Student: The target is UPF0235 protein C0J27_04235 from Candidatus Dependentiae: MALRLEIKVVPCSGKLHFALDKQQRLKCYLKAAPQDGQANYELIKFIAKSCGVTQADVDIVAGLISRNKVLLITTCLSYEQFLHKVGLEKQVEIF

The starting nanobody is: QVQLVESGGGLVQPGRSLRLSCAASGYPFSFKAVAWYRQAPGKQRELVASIYSDGSTEYADSVKGRFTISRDNGKNTVYLQMNSLKPEDTAVYYCNVASMRYWGQGTQVTVSS

Structure prediction before any mutation:
Amino acid sequence: MALRLEIKVVPCSGKLHFALDKQQRLKCYLKAAPQDGQANYELIKFIAKSCGVTQADVDIVAGLISRNKVLLITTCLSYEQFLHKVGLEKQVEIF
Amino acid sequence: QVQLVESGGGLVQPGRSLRLSCAASGYPFSFKAVAWYRQAPGKQRELVASIYSDGSTEYADSVKGRFTISRDNGKNTVYLQMNSLKPEDTAVYYCNVASMRYWGQGTQVTVSS
Repeated sequence: MALRLEIKVVPCSGKLHFALDKQQRLKCYLKAAPQDGQANYELIKFIAKSCGVTQADVDIVAGLISRNKVLLITTCLSYEQFLHKVGLEKQVEIF
Repeated sequence: QVQLVESGGGLVQPGRSLRLSCAASGYPFSFKAVAWYRQAPGKQRELVASIYSDGSTEYADSVKGRFTISRDNGKNTVYLQMNSLKPEDTAVYYCNVASMRYWGQGTQVTVSS
């Protein structure tokens, strides 16, 4: 089973947490600097911990040099289960 | 333990080509995102090219059109073909998998007339 996440990364933020923006897009705030792959490493570690999987189960499949990334995670969690696990819920769209 | 070994660097004249290799042992990284970075003297290490598990690639603007990253899954090896080399490309070149913390010694590329 695999979970695909599209995520915008905010490095050097002083915090390590997930959020949803007004368009319900997933963001991840990282403490690490973007240099030397530090932010990518911290993101993989944080995602793995949040999903209860190992770092080997997390792969960046697009956007290594971009703040807009796509991850593929070997997990049985659905996206909604992932959001719930990290304390987020999708807002109901009006329309 | 995963080890990545970079090779293929050297001293070349501007306009020439080099092909760098990144070989892995202890880890089948054929199905992981791999990137080439470079570090010039006095500068921060920067990512120059990425290849993803599905074979797609991305490049930094400074090398787009001149560098090509590729992978040979049978050899567990990633390559960086560097064409039309410029003095600004002078750096130590490293490969890395995003999940890894450590950096190897890299391979020196020097472009000088």

Where do they meet?

Tutor: The binder lies along target residues Ala56 to Ile65, mostly a strand and a loop, and also reaches target Asp36, Tyr41 and Ile44. Numbering is sequential along each chain, with no antibody scheme. However plausible, these structures and binding effects are computed, not measured.

Student: The first trial pairs p.Ala35Leu with p.Tyr52Asp. Binder Ala35 grazes target Leu64, while Tyr52 covers target Ile60 to Leu64 and hydrogen-bonds to the loop's backbone. Would these swaps improve the binder?

Tutor: Probably not; it looks far worse, with no reliable pose. Losing the broad ring is a plausible cause, though leucine could also crowd the interface.

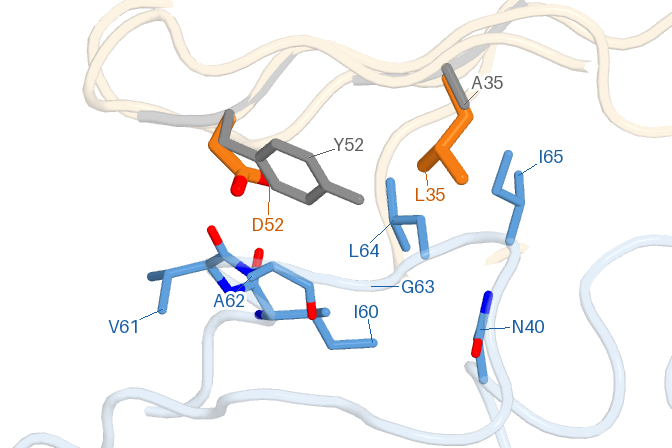
Swaps p.Ala35Leu and p.Tyr52Asp laid onto the earlier pose by target Ile60 to Ile65, with old side chains gray, new ones orange and target residues blue. The close-ups each come from a single predicted structure, whose polar contacts are dashed; only those that persist from model to model count as bonds in the text.

Student: Do p.Tyr59Phe and p.Arg101Asn leave binding unchanged? Binder Tyr59 has no lasting contact, and Arg101 rests on target Tyr41.

Tutor: No, predicted binding goes up, and this becomes the reference. Asn101 keeps that contact, Phe59 brushes target Ile65, and binder Ser99 gains a backbone hydrogen bond to target Gln55. Either swap could be responsible.

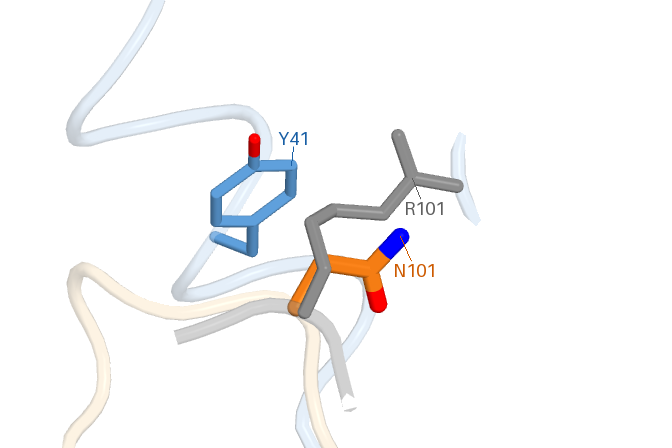
Swap p.Arg101Asn beside target Tyr41.

Student: Binder Lys32 bonds to target Ala56's backbone and leans on target Asp59. With p.Lys32Arg and p.Tyr52Thr, which replaces the ring over the loop, does it hold on as well?

Tutor: No, far less well in the prediction, with no convincing pose. Both variants lacking Tyr52 fare this way, suggesting the ring matters, though neither isolates it.

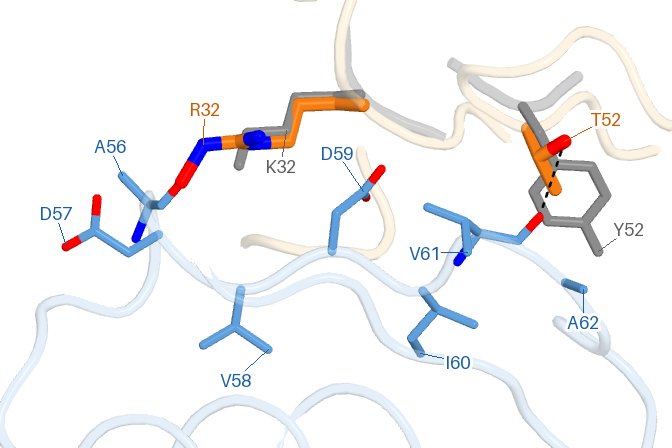
Swaps p.Lys32Arg and p.Tyr52Thr along target Ala56 to Ala62.

Student: Would p.Lys32His, at that same Ala56 and Asp59 contact, make it better?

Tutor: Probably not; it looks about the same, so the reference stays. His32 rests on target Ala56 without the hydrogen bond. Binder Glu58 gains a bond to target Gly63's backbone while binder Gln44 loses one to target Gln35, perhaps an even trade.

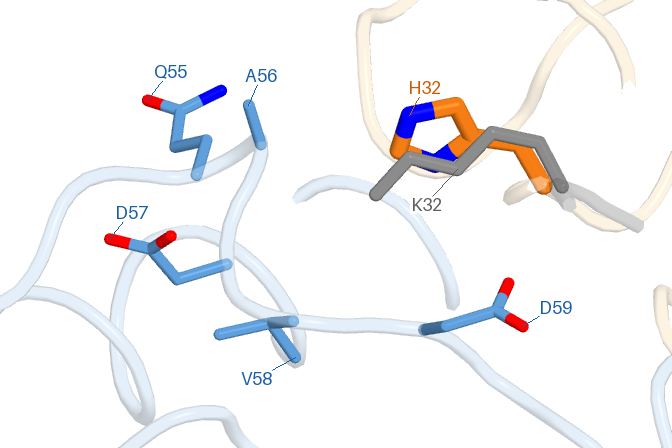
Swap p.Lys32His near target Ala56 and Asp59.

Student: Binder Phe29, in CDR1, makes no stable target contact. Does p.Phe29Leu leave binding unchanged?

Tutor: No, modelled binding rises, giving a new reference. Leu29 also stays clear, but binder Glu58 bonds to target Gly63's backbone and binder Met100 meets target Gln55. The effect seems indirect, possibly through the shape of CDR1.

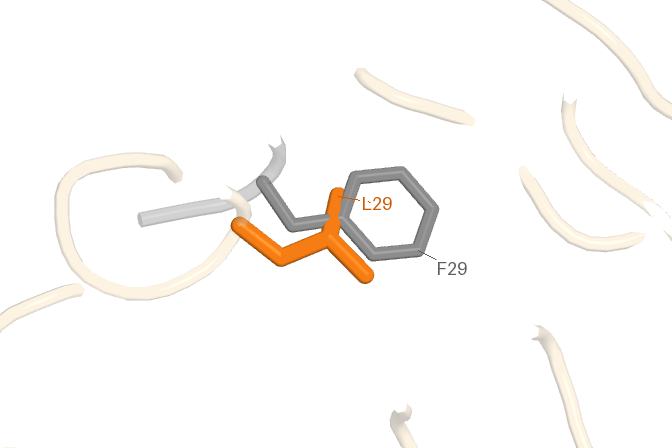
Swap p.Phe29Leu, with no target residue near enough to draw.

Student: Now p.Lys32His comes with p.Asn101Pro, altering contacts with target Ala56, Asp59 and Tyr41. Does it hold on as well?

Tutor: No, it is predicted to hold far less well. His32 still touches Ala56 and Pro101 touches Tyr41, but binder Tyr37 leaves target Gly37 and binder Met100 leaves target Gln55. Proline may distort CDR3, though this pair cannot establish that.

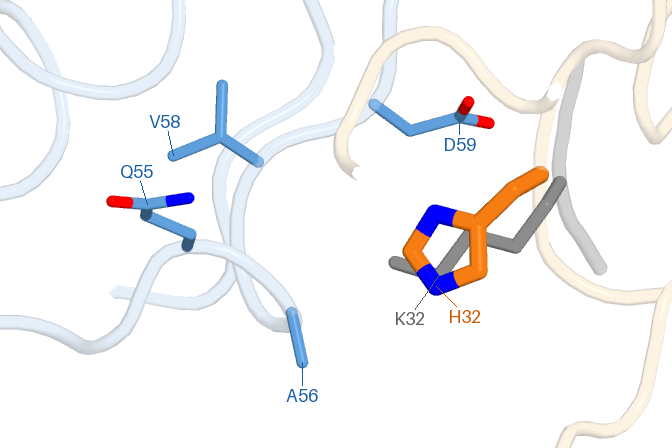
Swap p.Lys32His beside target Gln55, Ala56 and Asp59.

Student: Binder Ala33, through its backbone, and Ser53 both hydrogen-bond to target Asp59. Would p.Ala33Gly with p.Ser53His help?

Tutor: Probably not; it looks far worse. Gly33 keeps its bond, while His53 lies against target Val61 instead of bonding to Asp59. That loss, or glycine's flexibility, could explain it.

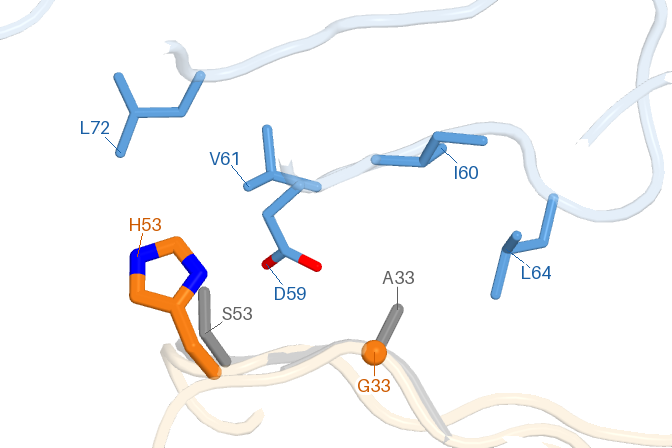
Swaps p.Ala33Gly and p.Ser53His near target Asp59 and Val61.

Student: Does p.Asn101Ser, at the contact with target Tyr41, leave binding unchanged?

Tutor: No, predicted binding goes down. Serine still touches Tyr41, but the binder's Glu58 and Met100 lose target Gly63 and Gln55. Asparagine may support the overall pose better.

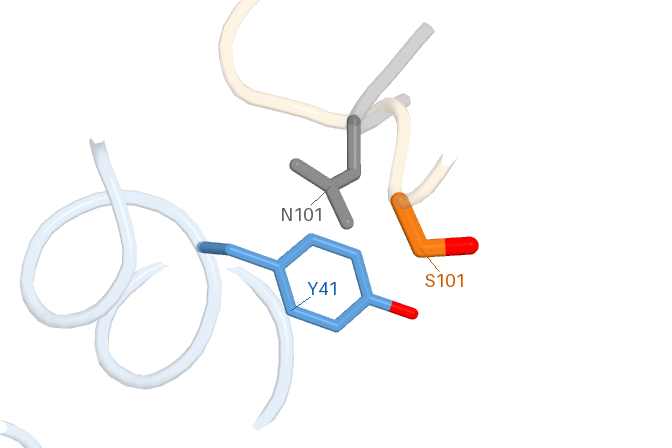
Swap p.Asn101Ser beside target Tyr41.

Student: With p.Ala33Glu alone, where the backbone bonds to target Asp59, is the hold as good?

Tutor: No, the modelled hold is far weaker. Glu33 reaches target Leu64 but puts its negative charge near Asp59, and binder Ser53 loses its bond there. Repulsion probably outweighs a new salt bridge from binder Lys32 to Asp59.

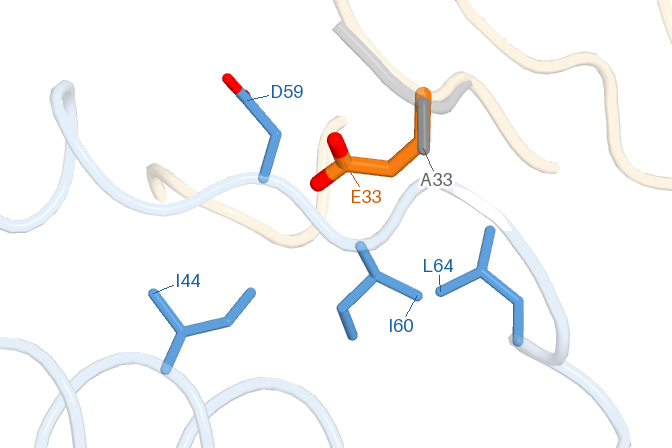
Swap p.Ala33Glu near target Asp59, Ile60 and Leu64.

Student: Binder Glu58 bonds to target Gly63's backbone. Would p.Glu58Gly be an improvement?

Tutor: Probably not; it looks far worse. Glycine makes no lasting contact, binder Tyr52 slips off target Ile60, and binder Ser53 releases target Asp59. Glutamate may steady all of CDR2, since glycine also loosens a backbone.

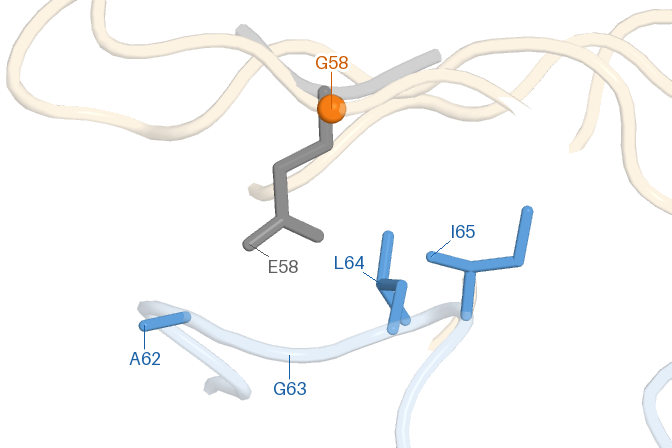
Swap p.Glu58Gly by target Ala62 to Ile65.

Student: Does p.Ser53Arg, replacing the hydroxyl bonded to target Asp59, leave binding unchanged?

Tutor: No, computed binding falls. Arg53 forms a salt bridge with Asp59 and touches target Val61, yet binder Met100 loses target Gln55. As perhaps with histidine, extra bulk may shift the binder, even when the charges match.

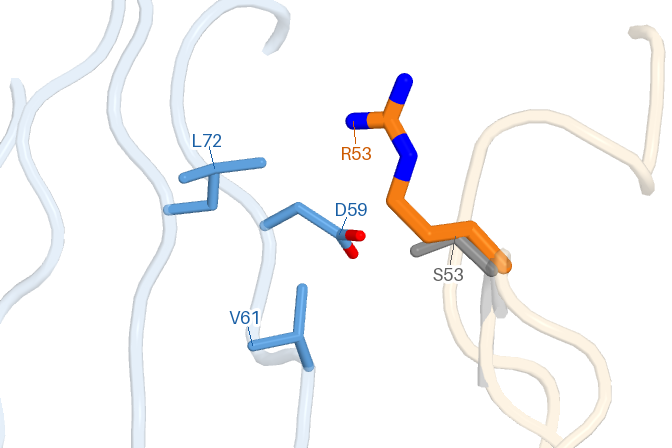
Swap p.Ser53Arg near target Asp59 and Val61.

Student: With only p.Asn101Pro, against target Tyr41, does it hold on as well?

Tutor: No, the predicted hold is far weaker. Tyr41 contact survives, but the binder's Tyr37 and Met100 again lose their partners. Proline alone reproduces the earlier pair's drop, probably by constraining the CDR3 backbone.

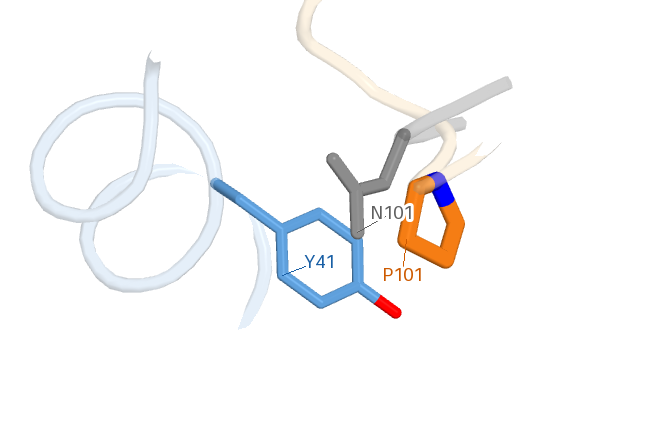
Swap p.Asn101Pro beside target Tyr41.

Student: Would p.Ala33Leu, at the backbone bond to target Asp59, make it better?

Tutor: Probably not; it looks worse. Leucine reaches target Ile60 and Leu64, but that bond disappears, as does binder Lys32's bond to target Ala56. Like glutamate, it seems too large to let the chains sit close.

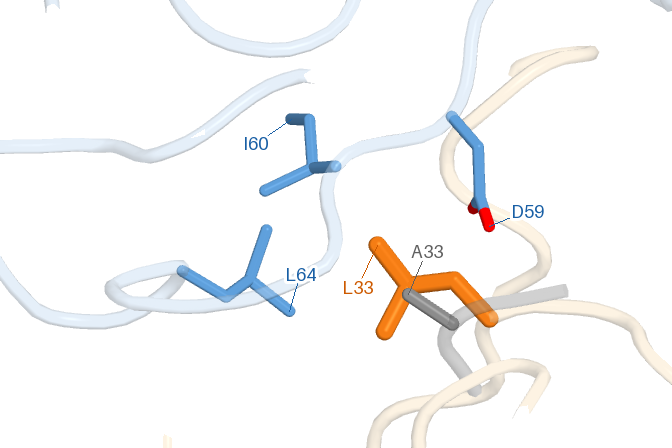
Swap p.Ala33Leu near target Asp59, Ile60 and Leu64.

Student: Does p.Lys32His alone, now alongside Leu29, leave binding unchanged? The lysine still contacts target Ala56 and Asp59.

Tutor: No, predicted binding goes up, making this the reference. His32 bonds to Ala56's backbone and nestles against both residues, while binder Ser99 gains a bond to target Val58's backbone. The swap was neutral with Phe29, so Leu29 may help position the ring.

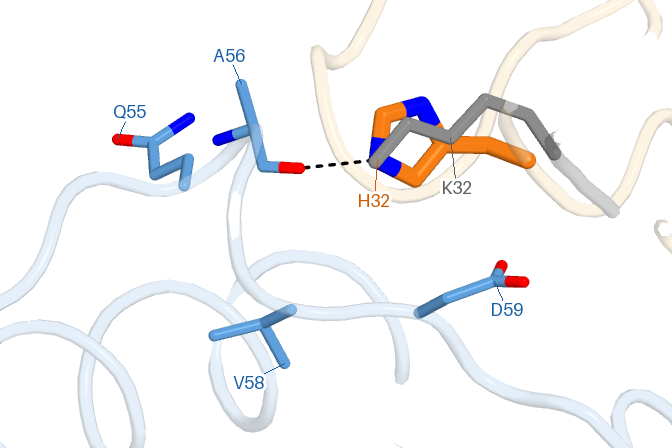
Swap p.Lys32His against target Ala56, Val58 and Asp59.

Student: Binder Tyr27 skims target Ala56, and Ser99 touches target Ile44 and bonds to target Gln55 and Val58. With p.Tyr27Asp and p.Ser99Pro, is the hold as good?

Tutor: No, it is expected to be far weaker. Asp27 has no stable contact, Pro99 keeps only Ile44, and binder His32 loses its contacts. Proline lacks both a hydroxyl and a backbone NH, a likely cause, though Asp27 may contribute.

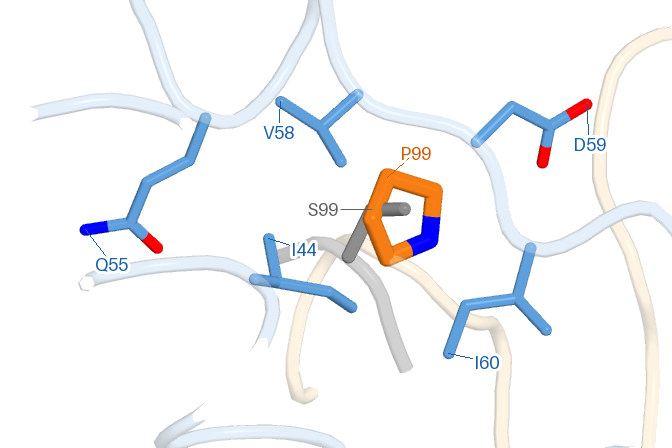
Swap p.Ser99Pro near target Ile44, Gln55 and Val58.

Student: Binder Ser56 just brushes target Val61. Would p.Ser56Arg improve things?

Tutor: Probably not; it looks worse. Arg56 bonds to Val61's backbone and binder Gln44 to target Gln35, but binder Glu58 loses target Gly63. The lost bond may matter more than those gained.

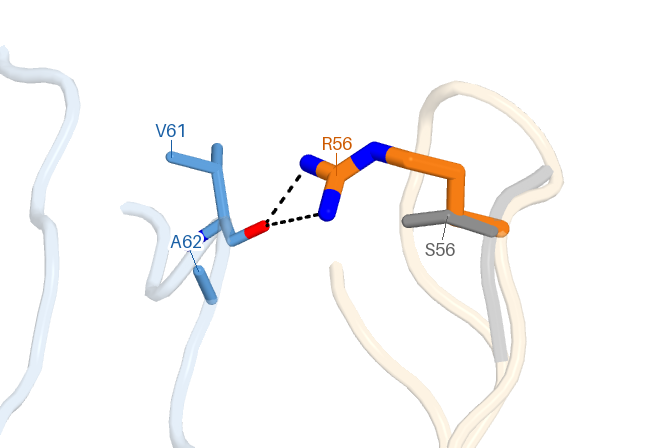
Swap p.Ser56Arg beside target Val61 and Ala62.

Student: Binder Ala33 now contacts target Asp59 and Leu64, and Asn101 touches target Tyr41. Do p.Ala33Met and p.Asn101Asp leave binding unchanged?

Tutor: No, predicted binding drops sharply, and no dependable pose emerges. Crowding at position 33 would fit the earlier trials, but the new charge at 101 could share the blame.

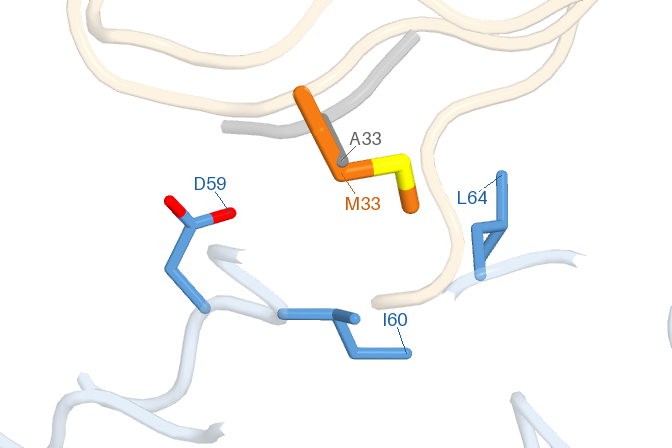
Swap p.Ala33Met near target Asp59, Ile60 and Leu64.

Student: Binder Tyr27 and Ala35 lightly touch target Ala56 and Leu64, respectively. With p.Tyr27Arg and p.Ala35Pro, does it hold on as well?

Tutor: No, far less well in the model. Arg27 skims Ala56 and Pro35 presses on Leu64, but binder His32 and Glu58 lose their hydrogen bonds. Proline may disturb the binder's strand, though the swaps cannot be separated.

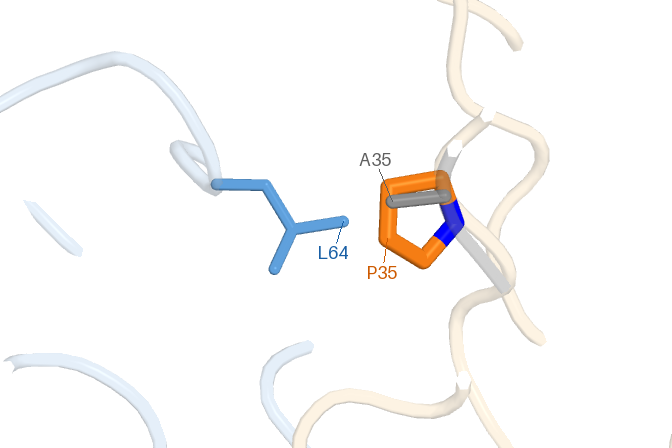
Swap p.Ala35Pro beside target Leu64.

Student: Which design is best overall?

Tutor: The one carrying p.Phe29Leu, p.Lys32His, p.Tyr59Phe and p.Arg101Asn. It is predicted to bind far better than the start, with a confidently modelled interface: QVQLVESGGGLVQPGRSLRLSCAASGYPLSFHAVAWYRQAPGKQRELVASIYSDGSTEFADSVKGRFTISRDNGKNTVYLQMNSLKPEDTAVYYCNVASMNYWGQGTQVTVSS

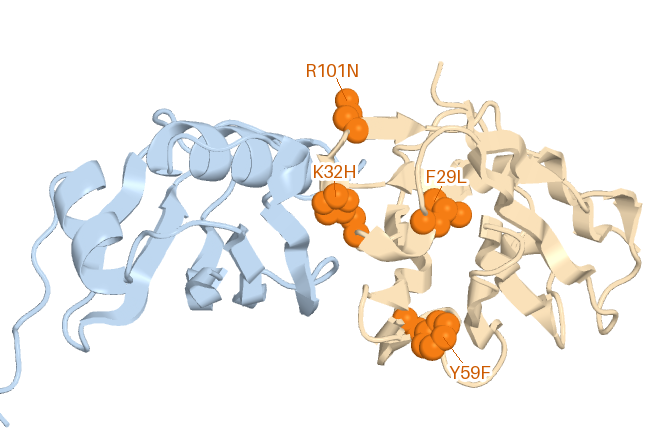
The final complex, with the target pale blue, the binder pale orange and changed side chains as orange spheres.

Student: So what does this target want?

Tutor: The predictions favor hydrogen bonds to its exposed backbone and cover for its hydrophobic loop. On the binder, that means tyrosine at 52 over target Ile60 to Leu64, glutamate at 58 for target Gly63, and serine at 99 for target Gln55 and Val58. Target Asp59 suits small partners, alanine at 33 and serine at 53. Histidine at 32 suits target Ala56 when leucine occupies 29, and asparagine at 101 suits target Tyr41.

They disfavor bulk at 33, 53 and 56, negative charge beside target Asp59, glycine at 58 and proline at 101. Proline at 35 or 99 and replacing Tyr52 also look risky, though these appear only in pairs. An added contact often fails to pay when it displaces existing ones.